# Substitutions in a minibinder against a peptidylprolyl isomerase

Target, a peptidylprolyl isomerase from Euteleostomi: MQLWLGLALWLGALGPLLAPGSAGAEGPRKLQIGVKRRVENCGLRSRKGDVLTMHYTGRLEDGSEFDSSLGRAQPFVFSLGTGQVIKGWDQGLLGMCEGEKRKLVIPSELGGATLVFEVELLKIERRPEL

Starting minibinder, 87 residues: SRGHGRPPMRVLLTPSGKFIVWVAGMDKPLVLTEQELREVLREVRRLIREARRVSLSEEEYRERVRQYREMIRAIEEALRKLRRRQQ

Structure prediction before any mutation:
């Protein structure tokens, strides 16, 4: 609660006068996908429209954690490729096997602020095909 | 001319429903709940109402209002994405 008052005062006093002098503006320009754990005998790979159940840990470029499903012991469930999550997830989680772990390095829309996710696909739910 | 296109604020919705907020000139982003982000929205709207009183020139006033309006748009877009996820 008190932090928001400090932010609001800071914006009112300094915001228009603060041009960002971006240090470390050389983050990756494209989504980078690394496979951290491969899955043998993958029969089903994620595709647009699938409902995925995942664990994830999100970190800022400096390594600090901003979000994680592991501390809550609750996986995250979402529909892939539908805009429910950030673009880097909708793109970086395509073709993923159950049990696969990936590292996603996602360029920020703020030009130089990079997000790093480690993700594990727990379950794919797909509608039966006709 | 080089200052064009730099946003004063970016807001990113996280999977847990929190928001990462980068503000121009701040060293670290903030991680906010929906309630906290809505409080920021209310405060930015208040800052627009006070902008003429606190500005030292017409140019400073216009720049403050422009930046505050961009911040409002970024916050509102992020809140719309959260609402869409909940549907």
């Amino acid at each position: 609660m008190q932090l928001w008052l400090g932010l609001a005062l800071w914006l009112g006093a300094l915001g228009p006068l603060l041009a960002p002098g971006s240090a470390g503006a050389e983050g990756p320009r494209k989504l980078q996908i690394g496979v951290k754990r491969r899955v043998e005998n993958c029969g089903l790979r994620s595709r647009k429209g699938d409902v995925l159940t995942m664990h994830y840990t999100g970190r800022l470029e400096d390594g600090s954690e901003f979000d994680s499903s592991l501390g809550r012991a609750q996986p995250f469930v979402f529909s892939l490729g539908t805009g429910q999550v950030i673009k880097g997830w909708d793109q970086g989680l395509l073709g993923m096997c159950e049990g696969e772990k990936r590292k996603l390095v996602i360029p920020s829309e703020l030009g130089g602020a990079t997000l790093v996710f480690e993700v594990e696909l727990l379950k794919i739910e797909r509608r039966p095909e006709l | 001319s080089r200052g064009h296109g730099r946003p004063p604020m970016r807001v990113l919705l996280t999977p847990s429903g929190k928001f990462i907020v980068w503000v121009a000139g701040m060293d670290k982003p903030l991680v906010l709940t929906e309630q906290e982000l809505r409080e920021v929205l209310r405060e930015v709207r208040r800052l627009i109402r006070e902008a003429r009183r606190v500005s030292l020139s017409e140019e400073e006033y216009r720049e403050r209002v422009r930046q505050y309006r961009e911040m409002i748009r970024a916050i509102e877009e992020a809140l719309r994405k959260l609402r869409r996820r909940q549907q």

The site has two parts. The binder's first two strands and their connecting loop meet a largely hydrophobic patch that includes target Y56, F66, F76, I86, W89, L110 and L115, along with the acidic D67. The binder's helices lie mainly against the target's N-terminal stretch, around W4, L7, L11 and P16.

All structures and binding effects here are computed, not measured, and may be mistaken. Each mutant is compared with the parent sequence, meaning the best design so far. Residues belong to the binder unless marked as the target's.

## T14L

Is there any binding benefit from T14L?

Result: Yes, a predicted benefit, and this mutant becomes the parent sequence. On the first strand, T14 rests against target F66 and hydrogen-bonds to target D67. Leucine gives up that bond but touches both residues, while R10 gains contact with target G111 and R85 with target F76. Covering the aromatic ring with more nonpolar surface probably outweighs the lost bond.

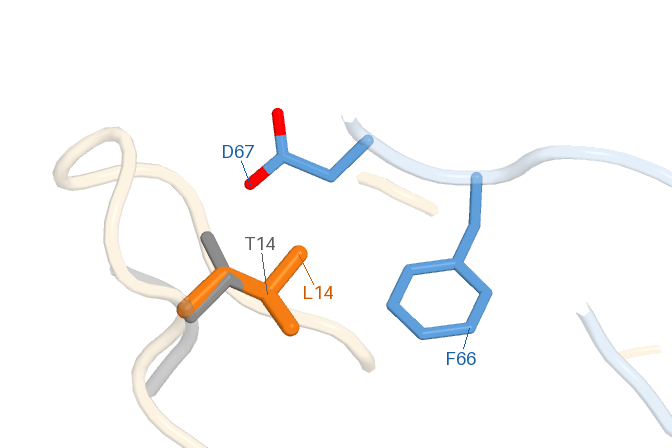
T14L beside target F66 and D67, with the old side chain gray, the new one orange and target residues blue. Only one of the repeated predictions is pictured each time, with dashes for its possible hydrogen bonds; the text counts only contacts that most of the models share.

## E60D

Does E60D make the binder–target association less stable?

Result: No, predicted stability is about the same, and the parent sequence stays. E60, on the second helix, reaches target L17, whereas the shorter aspartate makes no lasting contact. The binder shifts, separating V40 from target W4 and breaking R64's hydrogen bond to the target G12 backbone. These contacts appear dispensable.

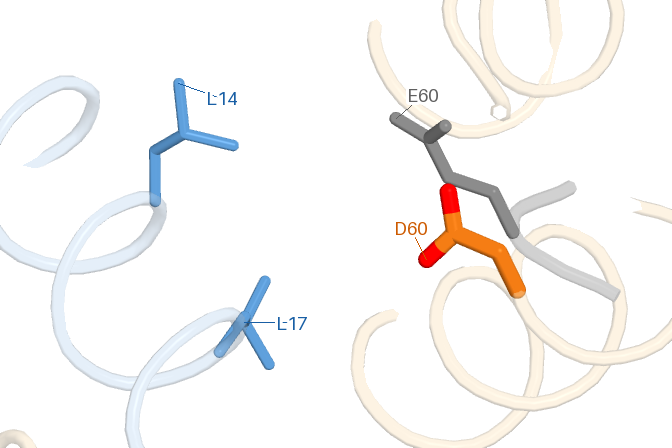
E60D with target L14 and L17.

## L14Q

If L14Q is introduced, what happens to binding?

Result: Predicted binding decreases, so L14 stays. Leucine lies against target F66 and D67, but the glutamine mutant cannot be placed reliably, leaving its contacts unknown. A polar amide is plausibly a poorer partner for the phenyl ring.

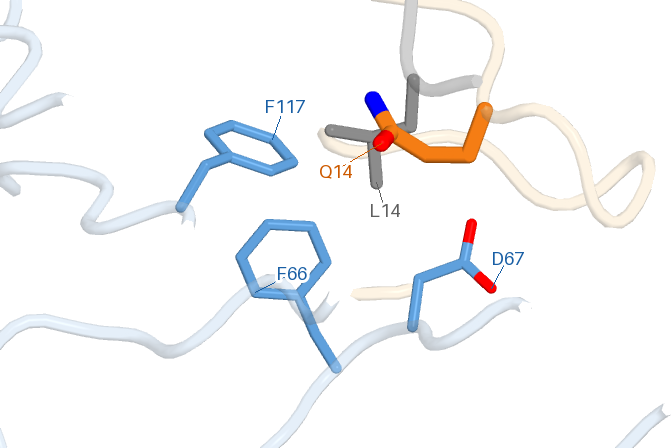
L14Q with target F66, D67 and F117.

## R6T

Does R6T improve or worsen binding to the target?

Result: Neither; the prediction looks neutral, and R6 is retained. In the N-terminal loop, arginine touches target G21, while threonine only grazes target P20, S22 and A23. This edge of the interface seems to contribute little.

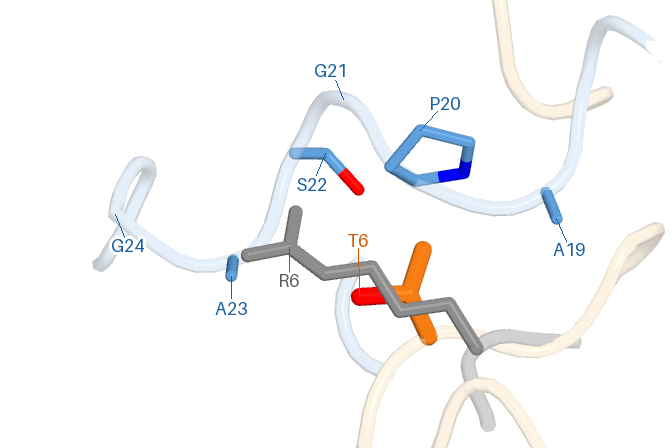
R6T with the target stretch from A19 to G24.

## G3Q/P29Y

Would G3Q/P29Y likely compromise the binder's hold on the target?

Result: Yes, the hold is predicted to weaken, and the pair is dropped. Loop position 3 has no persistent contact either way, and loop position 29 meets target L60 as either proline or tyrosine. The contacts do not explain the loss, and neither substitution can be blamed alone.

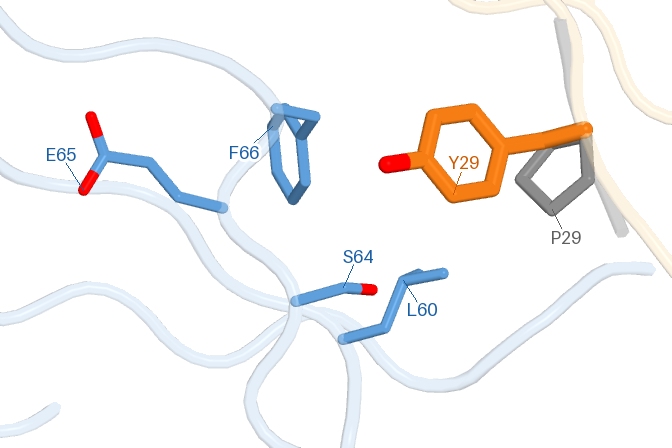
P29Y with target L60, S64, E65 and F66.

## I20L

Does I20L bring any binding benefit?

Result: Yes, a benefit is predicted, and I20L joins the parent sequence. On the second strand, isoleucine touches target F66, whereas leucine spans target F66 and L115. Elsewhere, K28 gains a salt bridge to target D62 and V31 meets target F66, while R10 leaves target G111. Moving the side chain's branch outward may let the same nonpolar bulk fit this surface better.

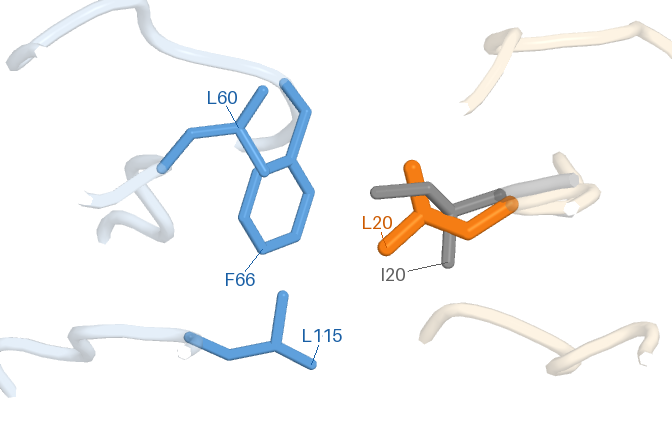
I20L with target L60, F66 and L115.

## P15N/L30M

Does P15N/L30M destabilize the association?

Result: Yes, the modelled association becomes far less stable, and neither substitution is kept. P15, in the loop between the first two strands, nestles among target Y56, F76 and W89; asparagine loses the tryptophan. On the third strand, M30 keeps leucine's contact with target L7 and adds target L3. E60 also gains target L17, and R85 stops leaning on target F76. A polar group in the aromatic pocket is a plausible cause, though the two effects cannot be separated.

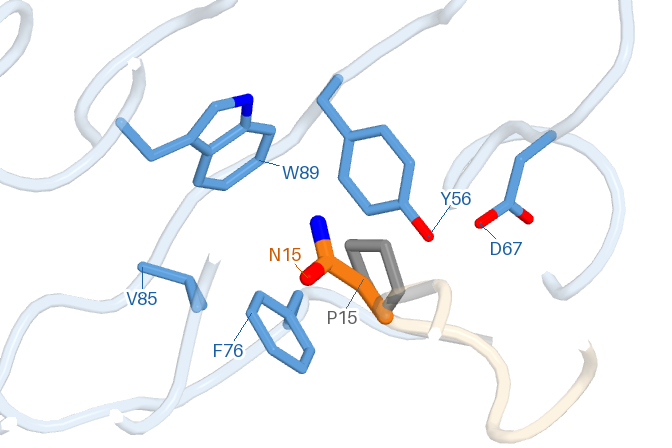
P15N with target Y56, D67, F76, V85 and W89.

## Q67Y

What happens to binding with Q67Y?

Result: Predicted binding stays put, as does the parent sequence. Q67, on the second helix, brushes target G15, P16 and L18. Tyrosine settles against the first two and hydrogen-bonds to the target G15 backbone, so a new hydrogen bond need not bring an advantage.

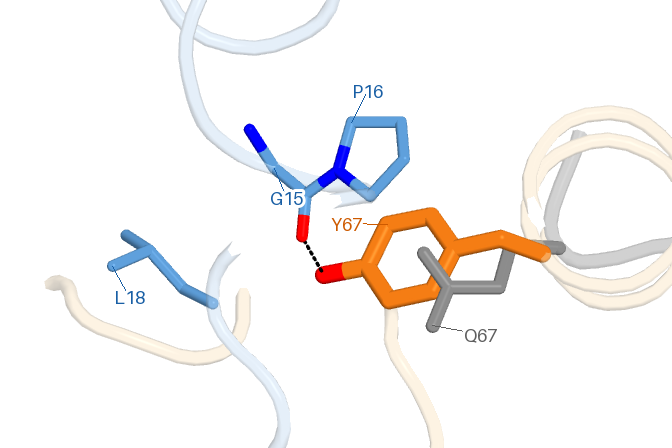
Q67Y with target G15, P16 and L18.

## Q67L

Is binding better or worse with Q67L?

Result: Neither; it is predicted to be neutral, and Q67 remains. Leucine turns a glancing contact with target P16 into a steady one, while M26 loses target W10. With glutamine, tyrosine and leucine faring alike, position 67 looks tolerant.

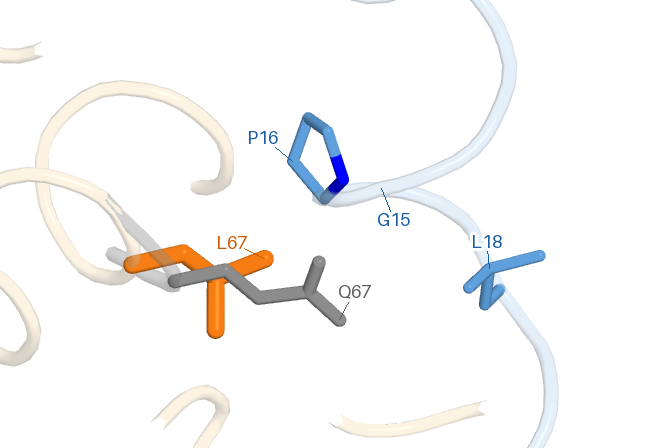
Q67L with target G15, P16 and L18.

## S16E/E60F

Is S16E/E60F likely to loosen the binder's hold?

Result: Yes, the predicted hold is far weaker, and the pair is discarded. Loop residue S16 makes backbone hydrogen bonds with target Y56 and D67 and a further hydrogen bond to that aspartate, while E60 has no stable contact in the parent sequence. The mutant yields no dependable bound structure. Glutamate may crowd the site and repel target D67, but a contribution from E60F cannot be excluded.

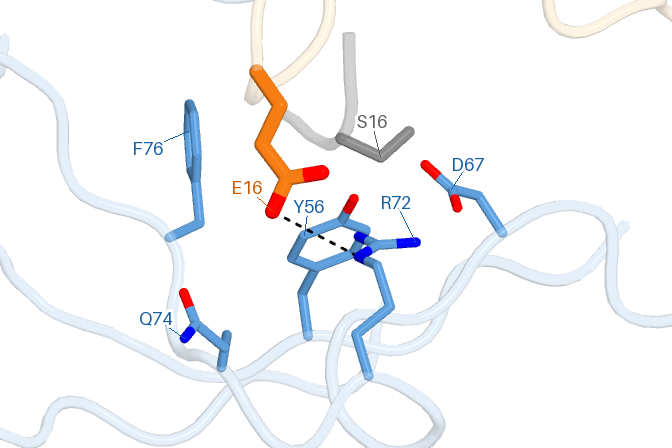
S16E with target Y56, D67, R72, Q74 and F76.

## A24W

Does binding gain anything from A24W?

Result: No benefit and no harm are predicted, so A24 stays. This loop alanine skims target W10 and L18, while tryptophan lies against target L18 and P20. That target loop may be too mobile to reward the added contact.

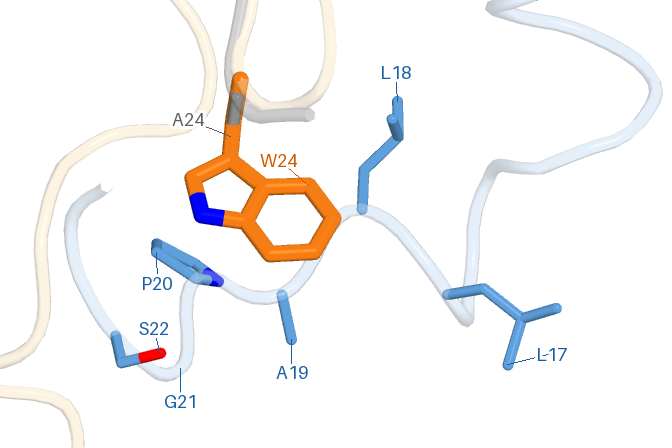
A24W with the target stretch from L17 to S22.

## A24I

Does A24I make the complex less stable?

Result: No, computed stability is about the same, and the parent sequence is unchanged. Where alanine makes only faint contact, isoleucine rests on target L18 and has a backbone hydrogen bond with target W10. M9 also meets target L11. Again, extra contacts here seem to add little.

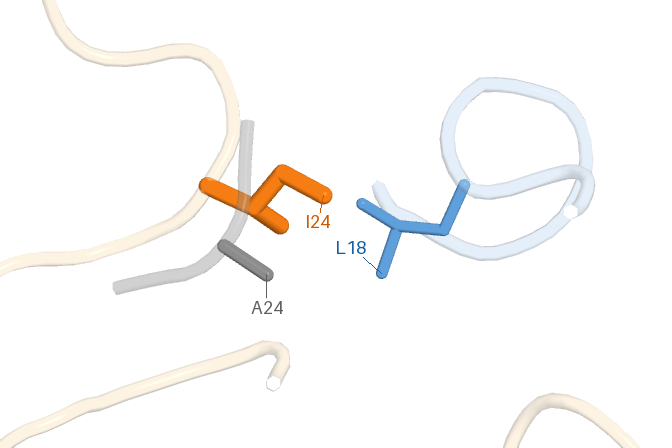
A24I with target L18.

## L14Y

Suppose L14Y is introduced: what happens to binding?

Result: Predicted binding decreases sharply, and L14 is kept. Leucine's fit against target F66 and D67 gives way to an uncertain placement of the binder. Tyrosine's rigid ring may be too large. Since threonine and glutamine also trail leucine, the position appears to need both nonpolar character and moderate size.

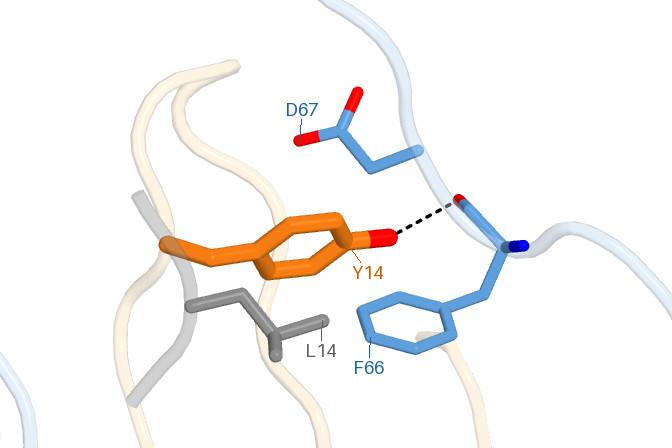
L14Y with target F66 and D67.

## R10V/W22K

Does R10V/W22K improve or worsen binding?

Result: It improves predicted binding, and both substitutions enter the parent sequence. On the first strand, valine keeps arginine's contact with target L110 but loses its hydrogen bond to the target E109 backbone. On the second, lysine keeps target L110 but gives up tryptophan's contacts with target A113 and L115. Meanwhile, L12 gains target E109, and L20 and P29 gain target L110. Less bulk may let this target loop settle closer, although neither substitution can be credited alone.

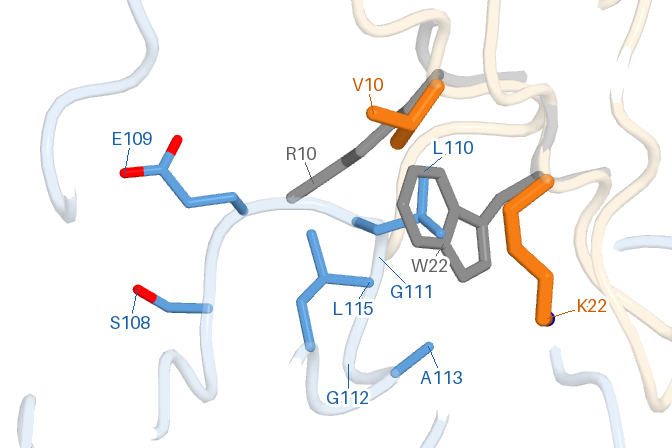
R10V/W22K with target residues S108 to A113 and L115.

## P15A

Would P15A likely compromise the hold on the target?

Result: Yes, a weaker hold is expected, so P15 stays. Alanine still meets target Y56 and F76 but, like asparagine, misses target W89. Proline's ring probably fills the aromatic pocket more fully and may also stiffen the loop.

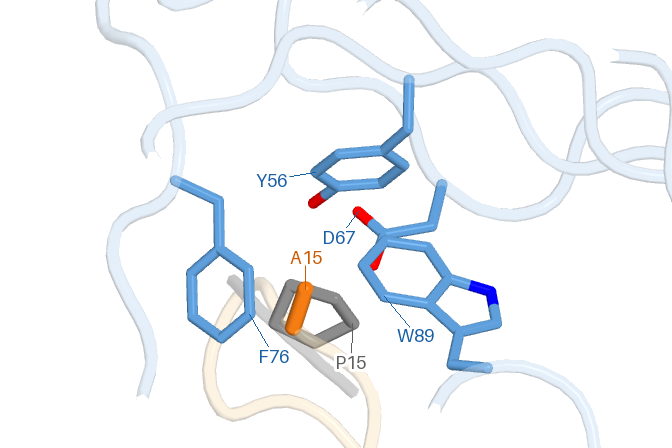
P15A with target Y56, D67, F76 and W89.

## E36Q/R85Q

Is there any binding benefit from E36Q/R85Q?

Result: None. The pair is a predicted liability and is not kept. On the first helix, Q36 loses glutamate's contact with target W4. On the second, R85 lies against target F76 and hydrogen-bonds to the target Q84 backbone, whereas the shorter glutamine merely grazes the phenylalanine. R64 also loses target P16. Either substitution, or both, could be responsible.

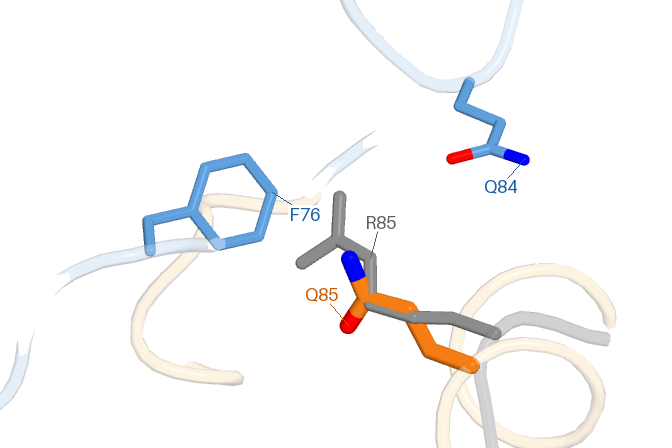
R85Q with target F76 and Q84.

## L12I

Is the association less stable with L12I?

Result: No, modelled stability hardly changes, and L12 remains. On the first strand, isoleucine preserves leucine's contacts with target E109 and L110 but loses target I86, while L32 picks up target W4. Either branched hydrophobic residue seems adequate.

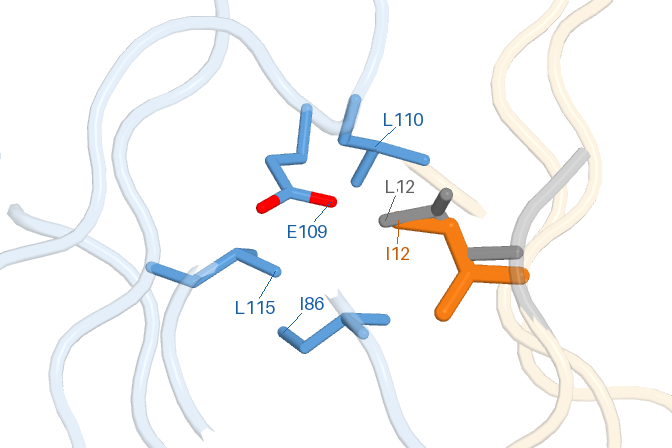
L12I with target I86, E109, L110 and L115.

## R64V

How does binding respond to R64V?

Result: Predicted binding holds level, and the parent sequence stands. R64, on the second helix, rests on target P16, while valine only brushes target A13. The binder repositions: V23 loses target L7 and W10, M26 loses target W10, and V40 gains target L5. This region apparently tolerates some rearrangement.

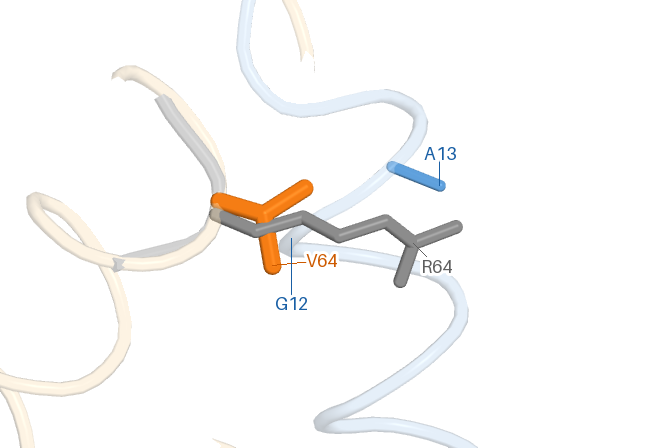
R64V with target G12 and A13, the old binder overlaid on the new pose.

## A24L

Does A24L help or hurt binding?

Result: Neither; the predicted effect is neutral, and A24 is retained. Alanine lightly touches target W10, L18 and G21, and leucine skims only the tryptophan. E63 and R64 gain target L17, while R64 leaves target P16. None of the larger residues tried at position 24 offers an advantage.

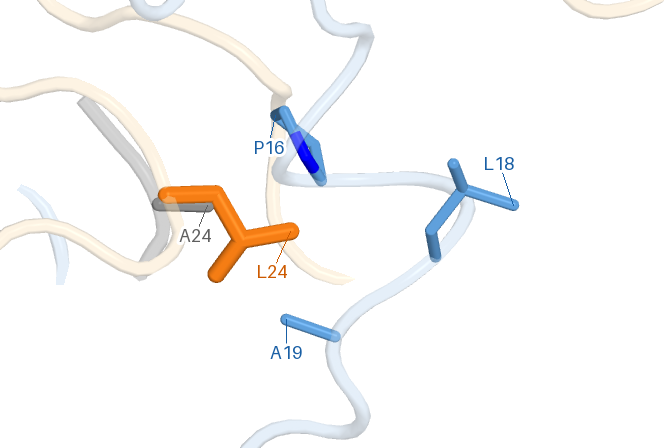
A24L with target P16, L18 and A19.

## The resulting design

The best design overall carries R10V/T14L/I20L/W22K. It is predicted to bind far better than the start, and its interface is modelled with confidence.

Its sequence: SRGHGRPPMVVLLLPSGKFLVKVAGMDKPLVLTEQELREVLREVRRLIREARRVSLSEEEYRERVRQYREMIRAIEEALRKLRRRQQ

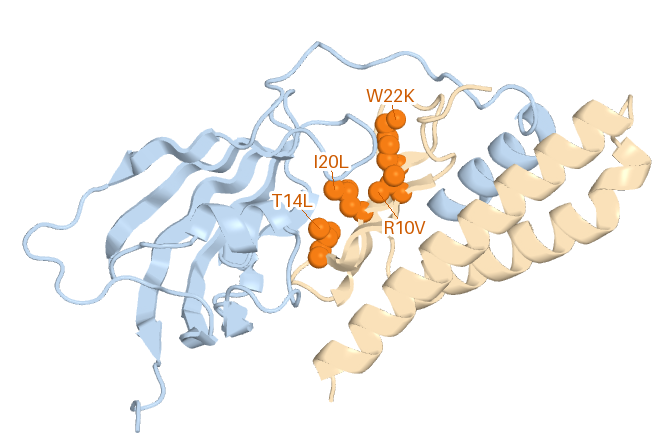
The whole final complex, with the target pale blue, the binder pale orange and side chains that differ from the start as orange spheres.

## What this target wants from a binder

The predictions favor a closely fitted core around binder positions 14 to 16. Position 14 prefers leucine against target F66, and position 15 prefers proline among target Y56, F76 and W89. Position 16 appears to suit a small hydrogen-bonding serine beside target D67, though that evidence comes from a double mutant.

Around this core, they favor leucine at 20 against target F66, L110 and L115, and leucine or isoleucine at 12. Beside target L110, valine at 10 with lysine at 22 is preferred to the bulkier arginine and tryptophan. E36 and R85, which reach target W4 and target F76 and Q84 respectively, are worth retaining together.

The predictions argue against polar or oversized side chains at 14, replacing the proline at 15 and, more tentatively, an acidic residue at 16 or the pair G3Q/P29Y. The substitutions tried singly at 6, 24, 60, 64 and 67 leave predicted binding about the same, so fit at the core seems to matter more than extra contacts along the target's N-terminal loop.